The target is a P-II family nitrogen regulator from Flavobacteriaceae.

Target sequence: MIKIEAKIRKSKFKEVKRTLIKEGFESFNYHLTRCISKKSEKRFYRGVEFDTISSERIDFSIYINDKDVKNVLDIIVNTGTTGDADDSLIGVFKLTQAFMVKNSDGSDKLIEKI

Starting minibinder sequence: DDNIEWALILPLSELKRKDLESIVPSYEKRENGELRPREITVPAKGMSALDIIMEAIRQIERQ

This is the structural model for those sequences.
Amino acid sequence: MIKIEAKIRKSKFKEVKRTLIKEGFESFNYHLTRCISKKSEKRFYRGVEFDTISSERIDFSIYINDKDVKNVLDIIVNTGTTGDADDSLIGVFKLTQAFMVKNSDGSDKLIEKI
Amino acid sequence: DDNIEWALILPLSELKRKDLESIVPSYEKRENGELRPREITVPAKGMSALDIIMEAIRQIERQ
Repeated sequence: MIKIEAKIRKSKFKEVKRTLIKEGFESFNYHLTRCISKKSEKRFYRGVEFDTISSERIDFSIYINDKDVKNVLDIIVNTGTTGDADDSLIGVFKLTQAFMVKNSDGSDKLIEKI
Repeated sequence: DDNIEWALILPLSELKRKDLESIVPSYEKRENGELRPREITVPAKGMSALDIIMEAIRQIERQ
């Protein structure tokens, strides 16, 4: 099983999310973060009001079967990037073992190996 | 982490360079559970970012 993590610009995440859901990947995690941008300076300013260029990013993660890695990466790379100067990280992690916890009708939590 | 067999972690900007072999940083789990960094060289000429990632995965899994 593979875990994929990526930091995706908030402005791009809407399309990434829509495409993932359309392709049947309906279970994933994300949260908003603020990142300090690299330097656009400054800082000292000569005229740029630097409210900080704080860039908003979505920290995204999903767990998928090995067969789906290419499809999900294609969506993230082609839909979730802005081109040059984008320093987003992507992580692809092969898991030794992973289990899905399911709540079934008052039974114990069912753990499935995926 | 204890549940990771291998990992690829890379900035997307490195994948957009199309002029040279890409060195893809990866991590490999040793038998004592420690992750050690390892670099994988992938021929990148004419390959998309996705192709580079998939080739790196393929090389790792062949081991």

Every structure and outcome here reflects a computed view of the interface rather than a laboratory measurement.

## Design 1: E5K and L50F

E5, in the binder's first strand, pairs its backbone with target K94 and rests against that residue. L50, in the binder's second helix, contacts target K70, L73 and D74. The prediction flags a possible affinity loss, and the starting design remains the parent. The variant has no reliable placement on the target. A lysine may be repelled by K94, or the phenyl ring may crowd the target helix.

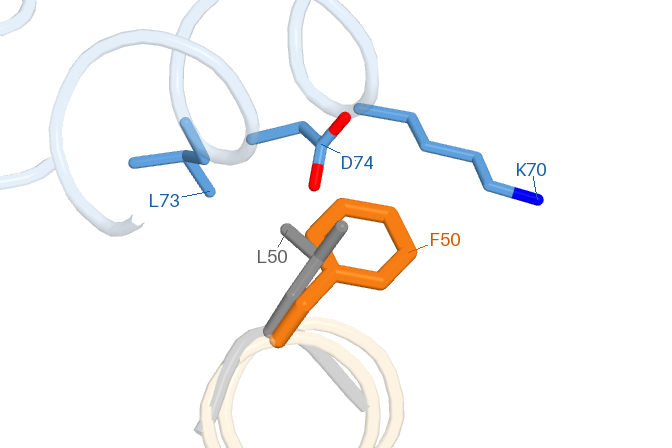
L50F beside target K70, L73 and D74, with the old side chain in gray, the new one in orange and target residues in blue. The close-ups each come from a single predicted structure, whose polar contacts are dashed; the description keeps to bonds found in a majority of the models.

## Design 2: N3L and I53K

Binder N3, in the opening loop, hydrogen-bonds with target T96 through the backbone, while I53 in the second helix lies against target L73. Predicted affinity turns out lower, and both edits are dropped. The binding geometry is uncertain. Placing a charge against L73 is a plausible cause, although the loss of the polar asparagine could also contribute.

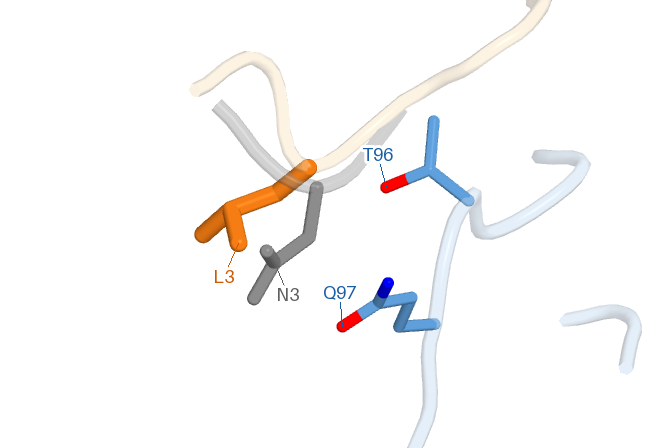
N3L with target T96 and Q97.

## Design 3: E5P and E61F

Binder E5 forms part of the strand pairing at target K94, and E61 in the second helix sits near the like-charged target D66. Modelled binding deteriorates, so the parent stands. No dependable complex emerges. Proline lacks an amide hydrogen and may disrupt the pairing, which could mask any benefit of removing the charge near D66.

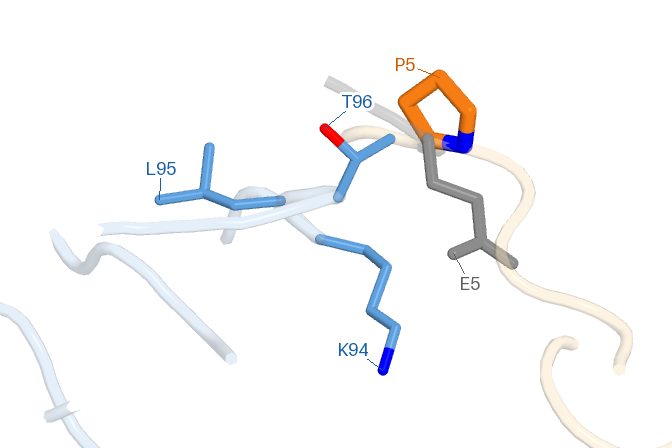
E5P with target K94, L95 and T96.

## Design 4: I53D

This edit acts alone on the binder isoleucine that meets target L73. The variant is predicted to associate less readily than the parent and is set aside. Its position on the target is unresolved. Aspartate and the earlier lysine carry opposite charges and both appear in poorer designs, suggesting that this site needs a nonpolar side chain.

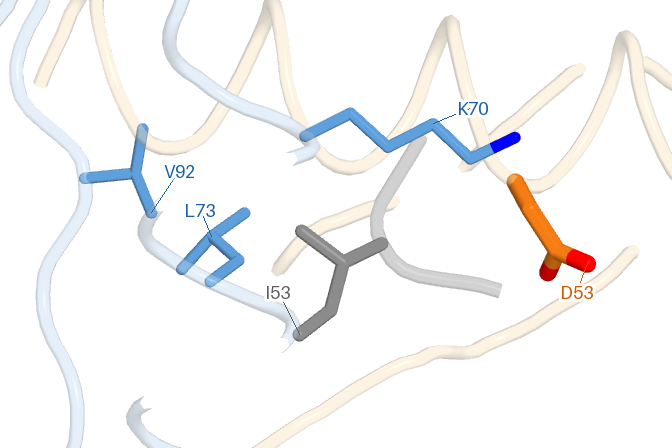
I53D, overlaid on the parent's pose, with target K70, L73 and V92.

## Design 5: E5H and W6Y

Binder E5 and W6 both make backbone hydrogen bonds with target K94, and the tryptophan also covers target I2, V92 and K94. With these edits present, the binder's hold is expected to loosen, and neither is kept. The new contacts cannot be read with confidence. Tyrosine may cover the patch less fully, but every design that replaces E5 has also fared worse, so the cause is ambiguous.

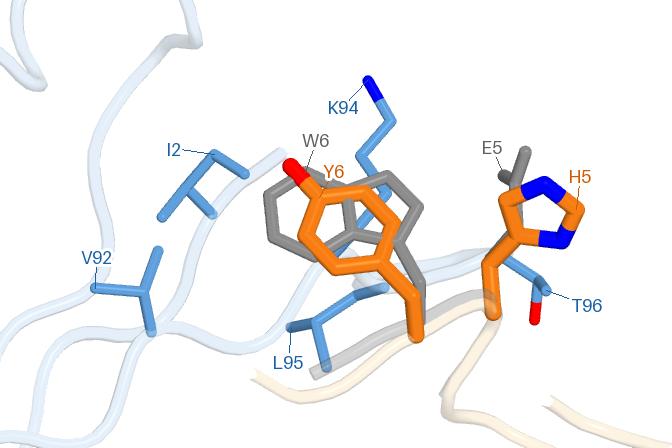
W6Y and E5H with target I2, V92, K94, L95 and T96.

## Design 6: A7W and L8A

In the binder's first strand, A7 touches target F93 and L8 pairs its backbone with target V92. The combination appears unfavorable to predicted binding and is discarded. The model does not settle on a bound arrangement. Tryptophan may be too large for the space beside F93, or alanine may remove bulk that supports the strand.

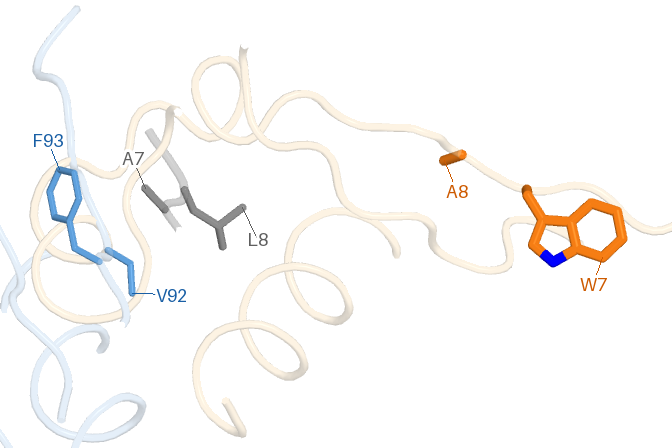
L8A and A7W, overlaid on the parent's pose, with target V92 and F93.

## Design 7: I9P

Binder I9 lies in the same strand, against target F93. The computed result suggests little change in affinity, and the parent is retained. Proline only grazes target I90, while binder N3 gains a hydrogen bond to target T96 and binder E61 forms a salt bridge with target K94. These gains may offset the lost contact. The parent's backbone pairing does not involve position 9, which may explain why proline is tolerated.

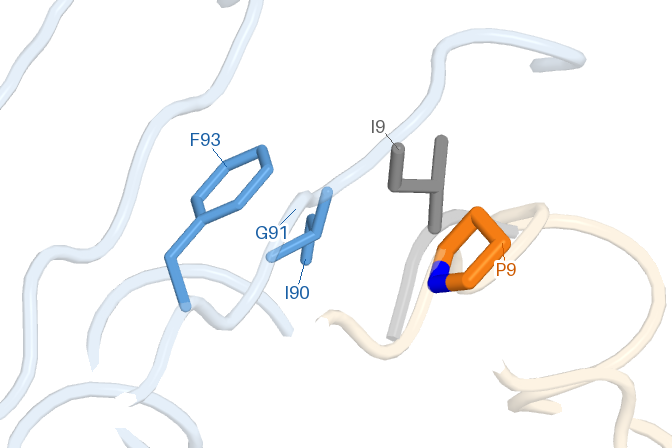
I9P with target I90, G91 and F93.

## Design 8: P11A

Binder P11 ends the first strand and sits against target L89. Computed affinity is lower after the edit, so proline stays. The variant cannot be positioned reliably. The ring probably supplies both a nonpolar contact and a backbone constraint where the strand gives way to the first helix.

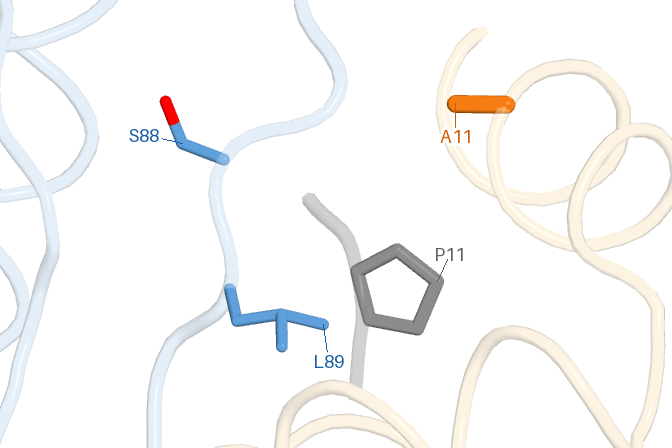
P11A, overlaid on the parent's pose, with target S88 and L89.

## Design 9: A7H and L10E

Binder A7 contacts target F93, and L10 hydrogen-bonds through its backbone to target I90. Predicted binding worsens, and the edits go no further. No well-defined complex is obtained. Histidine, like tryptophan, may overfill position 7, while glutamate brings a charge into a largely nonpolar stretch of strand. Their effects cannot be separated.

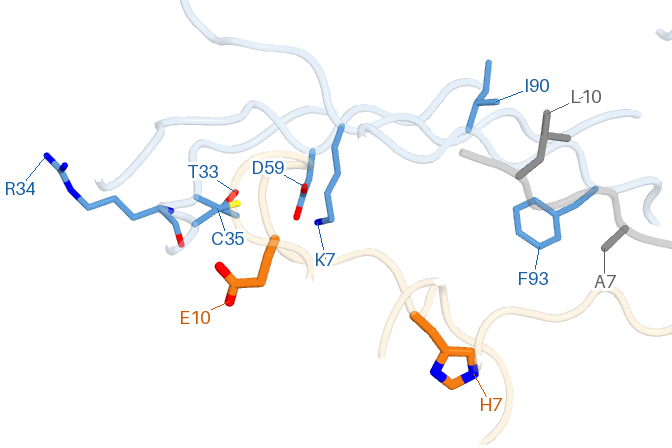
A7H and L10E, overlaid on the parent's pose, with target K7, T33, R34, C35, D59, I90 and F93.

## Design 10: W6F and M54A

Binder W6 spans target I2, V92 and K94, and M54 in the second helix leans on target K70. This variant is modelled to associate less readily, leaving the parent in place. Its docking is uncertain. Both edits shrink a side chain at the interface, so reduced nonpolar coverage is a reasonable explanation, consistent with the W6Y design.

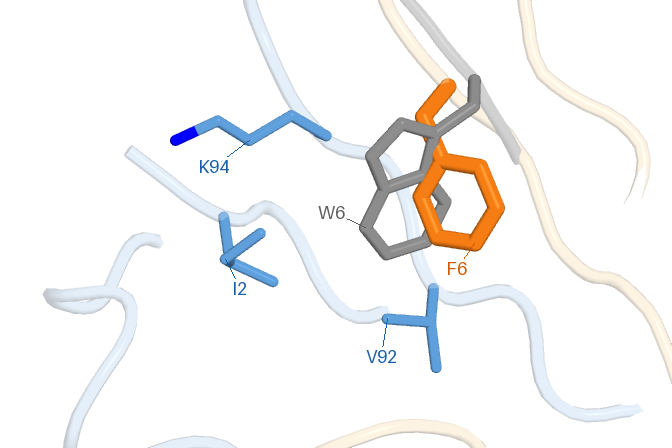
W6F with target I2, V92 and K94.

## Design 11: M54F and I57R

In the binder's second helix, M54 meets target K70 and I57 lightly brushes target V69 and V92. The predicted hold loosens with this pair, which is not adopted. Again there is no trustworthy bound structure. Arginine may be poorly accommodated beside the valines, and phenylalanine may fit less well than the flexible methionine.

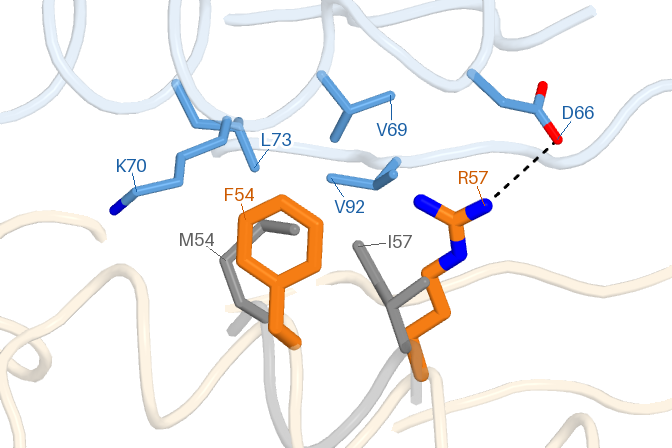
M54F and I57R with target D66, V69, K70, L73 and V92.

## Design 12: E39R and L50V

Binder E39 lies in a loop with no persistent target contact, while L50 rests on target K70, L73 and D74. The pair appears favorable to predicted binding, and this design becomes the parent. V50 keeps L73 and D74 but exchanges K70 for V77, and binder E5 gains contact with target T96. R39 remains unengaged. A compact side chain may suit this helix surface, in keeping with the poorer L50F design, although a contribution from E39R cannot be excluded.

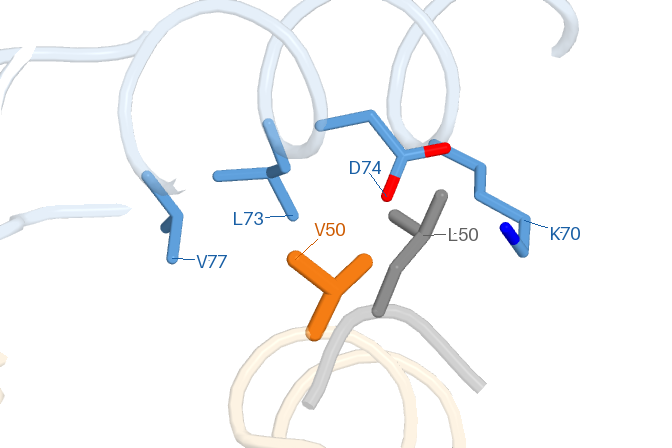
L50V with target K70, L73, D74 and V77.

## Design 13: I9V and L10V

In the new parent, binder I9 touches target L89 and F93, and L10 pairs with target I90. The prediction points to a possible affinity gain, and both edits are carried forward. V9 retains only the L89 contact, and V10 preserves the backbone pairing. The contacts do not explain the gain. Valine's preference for strand conformations may help, particularly in place of leucine, but neither edit is tested alone.

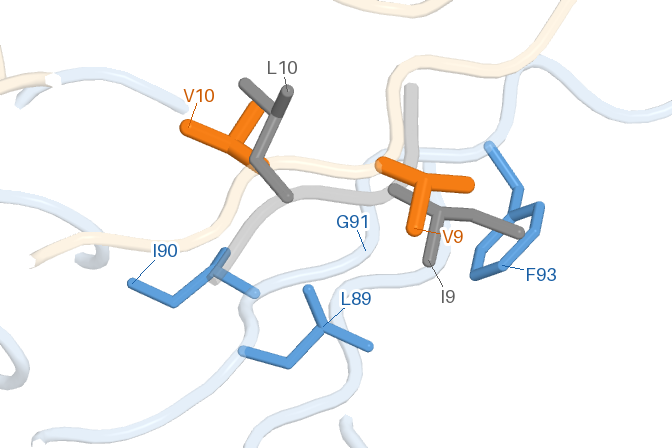
I9V and L10V with target L89, I90, G91 and F93.

## Design 14: K16R

K16, in the binder's first helix, hydrogen-bonds to target T81 and forms a salt bridge with target D87. Predicted affinity is essentially unchanged, so lysine is retained. Arginine keeps the T81 bond and loses the salt bridge, instead lying against target G83 and hydrogen-bonding to its backbone. The exchange appears roughly even.

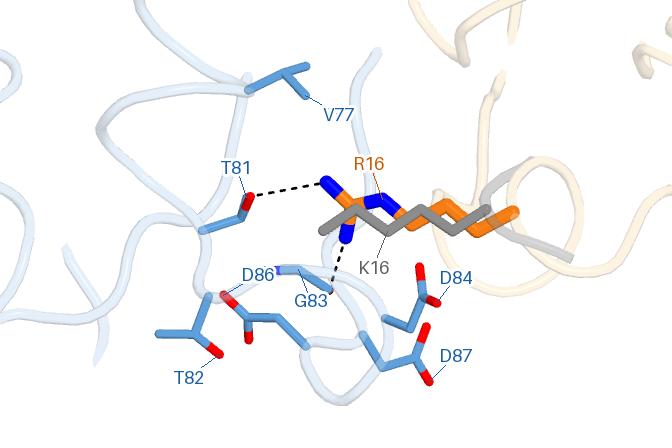
K16R with target V77, T81, T82, G83, D84, D86 and D87.

## Design 15: E31V

E31 sits in the binder's second strand and has no lasting contact with the target. Modelled binding improves greatly, and the variant becomes the parent. V31 does not engage the target either, so direct contacts cannot account for the result. Valine may stabilize the binder's own strand, or removing the charge may favor the fold that presents the interface.

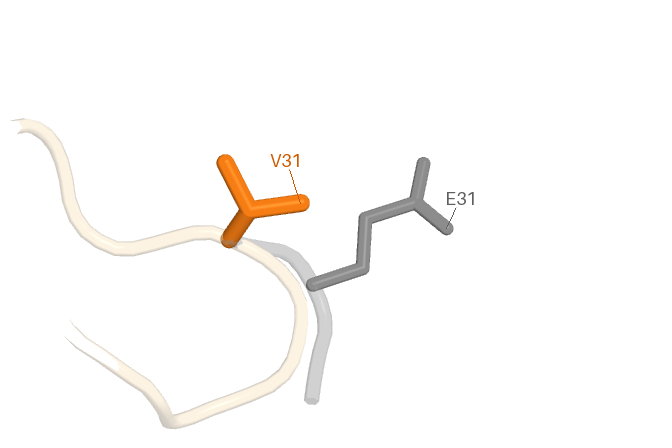
E31V, with no target residue close enough to be drawn.

## Design 16: L8F and S13I

Binder L8 pairs its backbone with target V92, and S13 in the first helix makes only marginal contact with target D86. The variant is predicted to associate about as readily as the parent and is not kept. F8 maintains the pairing and adds contact with V92, I13 meets target A85, and binder L12 trades target I90 for V77. The added contacts may simply balance the one that is lost.

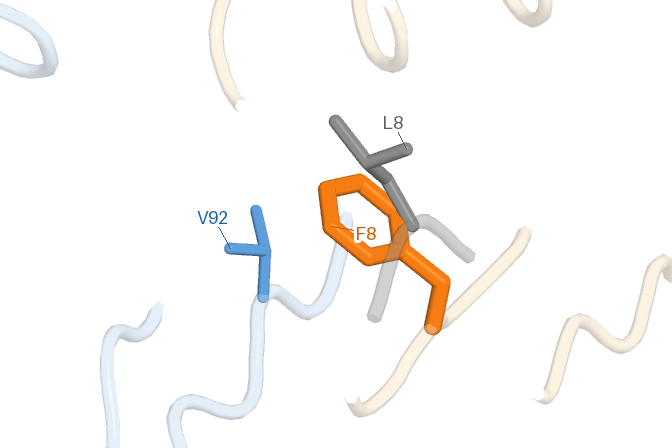
L8F with target V92.

## Design 17: S26P

S26, in the binder's second strand, makes no sustained target contact. With proline present, the binder's hold is expected to stay about the same, and the parent is unchanged. P26 also stays clear of the target. Binder K16 loses its hydrogen bond to target T81, suggesting that this bond is not decisive by itself.

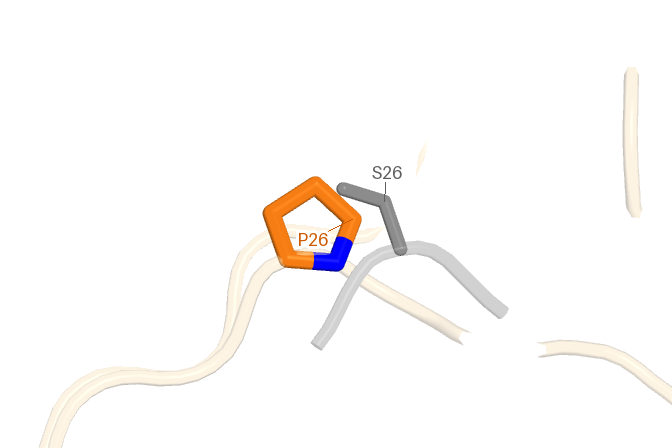
S26P, with no target residue close enough to be drawn.

## Final design and what the target favors

Design 15 is the best overall and carries I9V, L10V, E31V, E39R and L50V. Its predicted binding is far better than that of the starting design, and its interface is modelled with confidence.

Final sequence: DDNIEWALVVPLSELKRKDLESIVPSYEKRVNGELRPRRITVPAKGMSAVDIIMEAIRQIERQ

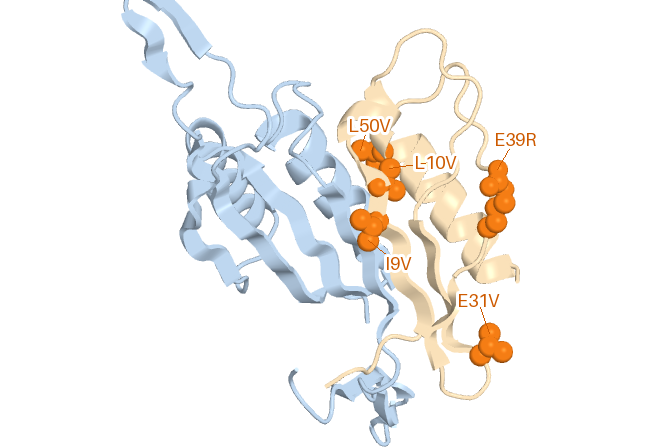
The whole final complex, with the target in pale blue, the binder in pale orange and side chains that differ from the start as orange spheres.

The predictions favor a binder that pairs a strand with the target between S88 and T96, using the backbones of binder N3, E5, W6, L8, V10 and L12. Along this strand they favor a large aromatic at position 6 over target I2, V92 and K94, a small residue at 7 beside target F93, valines at 9 and 10, and proline at 11 against target L89. Glutamate at 5 is best retained, although its replacements are only tested with other edits. Just beyond the strand, binder L12 supplies nonpolar contact with target T81 and I90, and position 16 accepts lysine or arginine.

The binder's second helix provides the other main surface. Here the predictions favor nonpolar side chains of moderate size: V50 against target L73, D74 and V77, I53 against L73, M54 against V69 and K70, and I57 against V92.

The clearest changes to avoid, each tested alone, are aspartate at binder position 53 and alanine in place of P11. Paired edits also argue, less firmly, against bulky rings at 7, 50 and 54, smaller rings at 6, and charges at 10 and 57. Added contacts do not necessarily raise predicted affinity, and the largest modelled gain comes from valine at 31, so the binder's own fold probably deserves as much attention as the surface facing the target.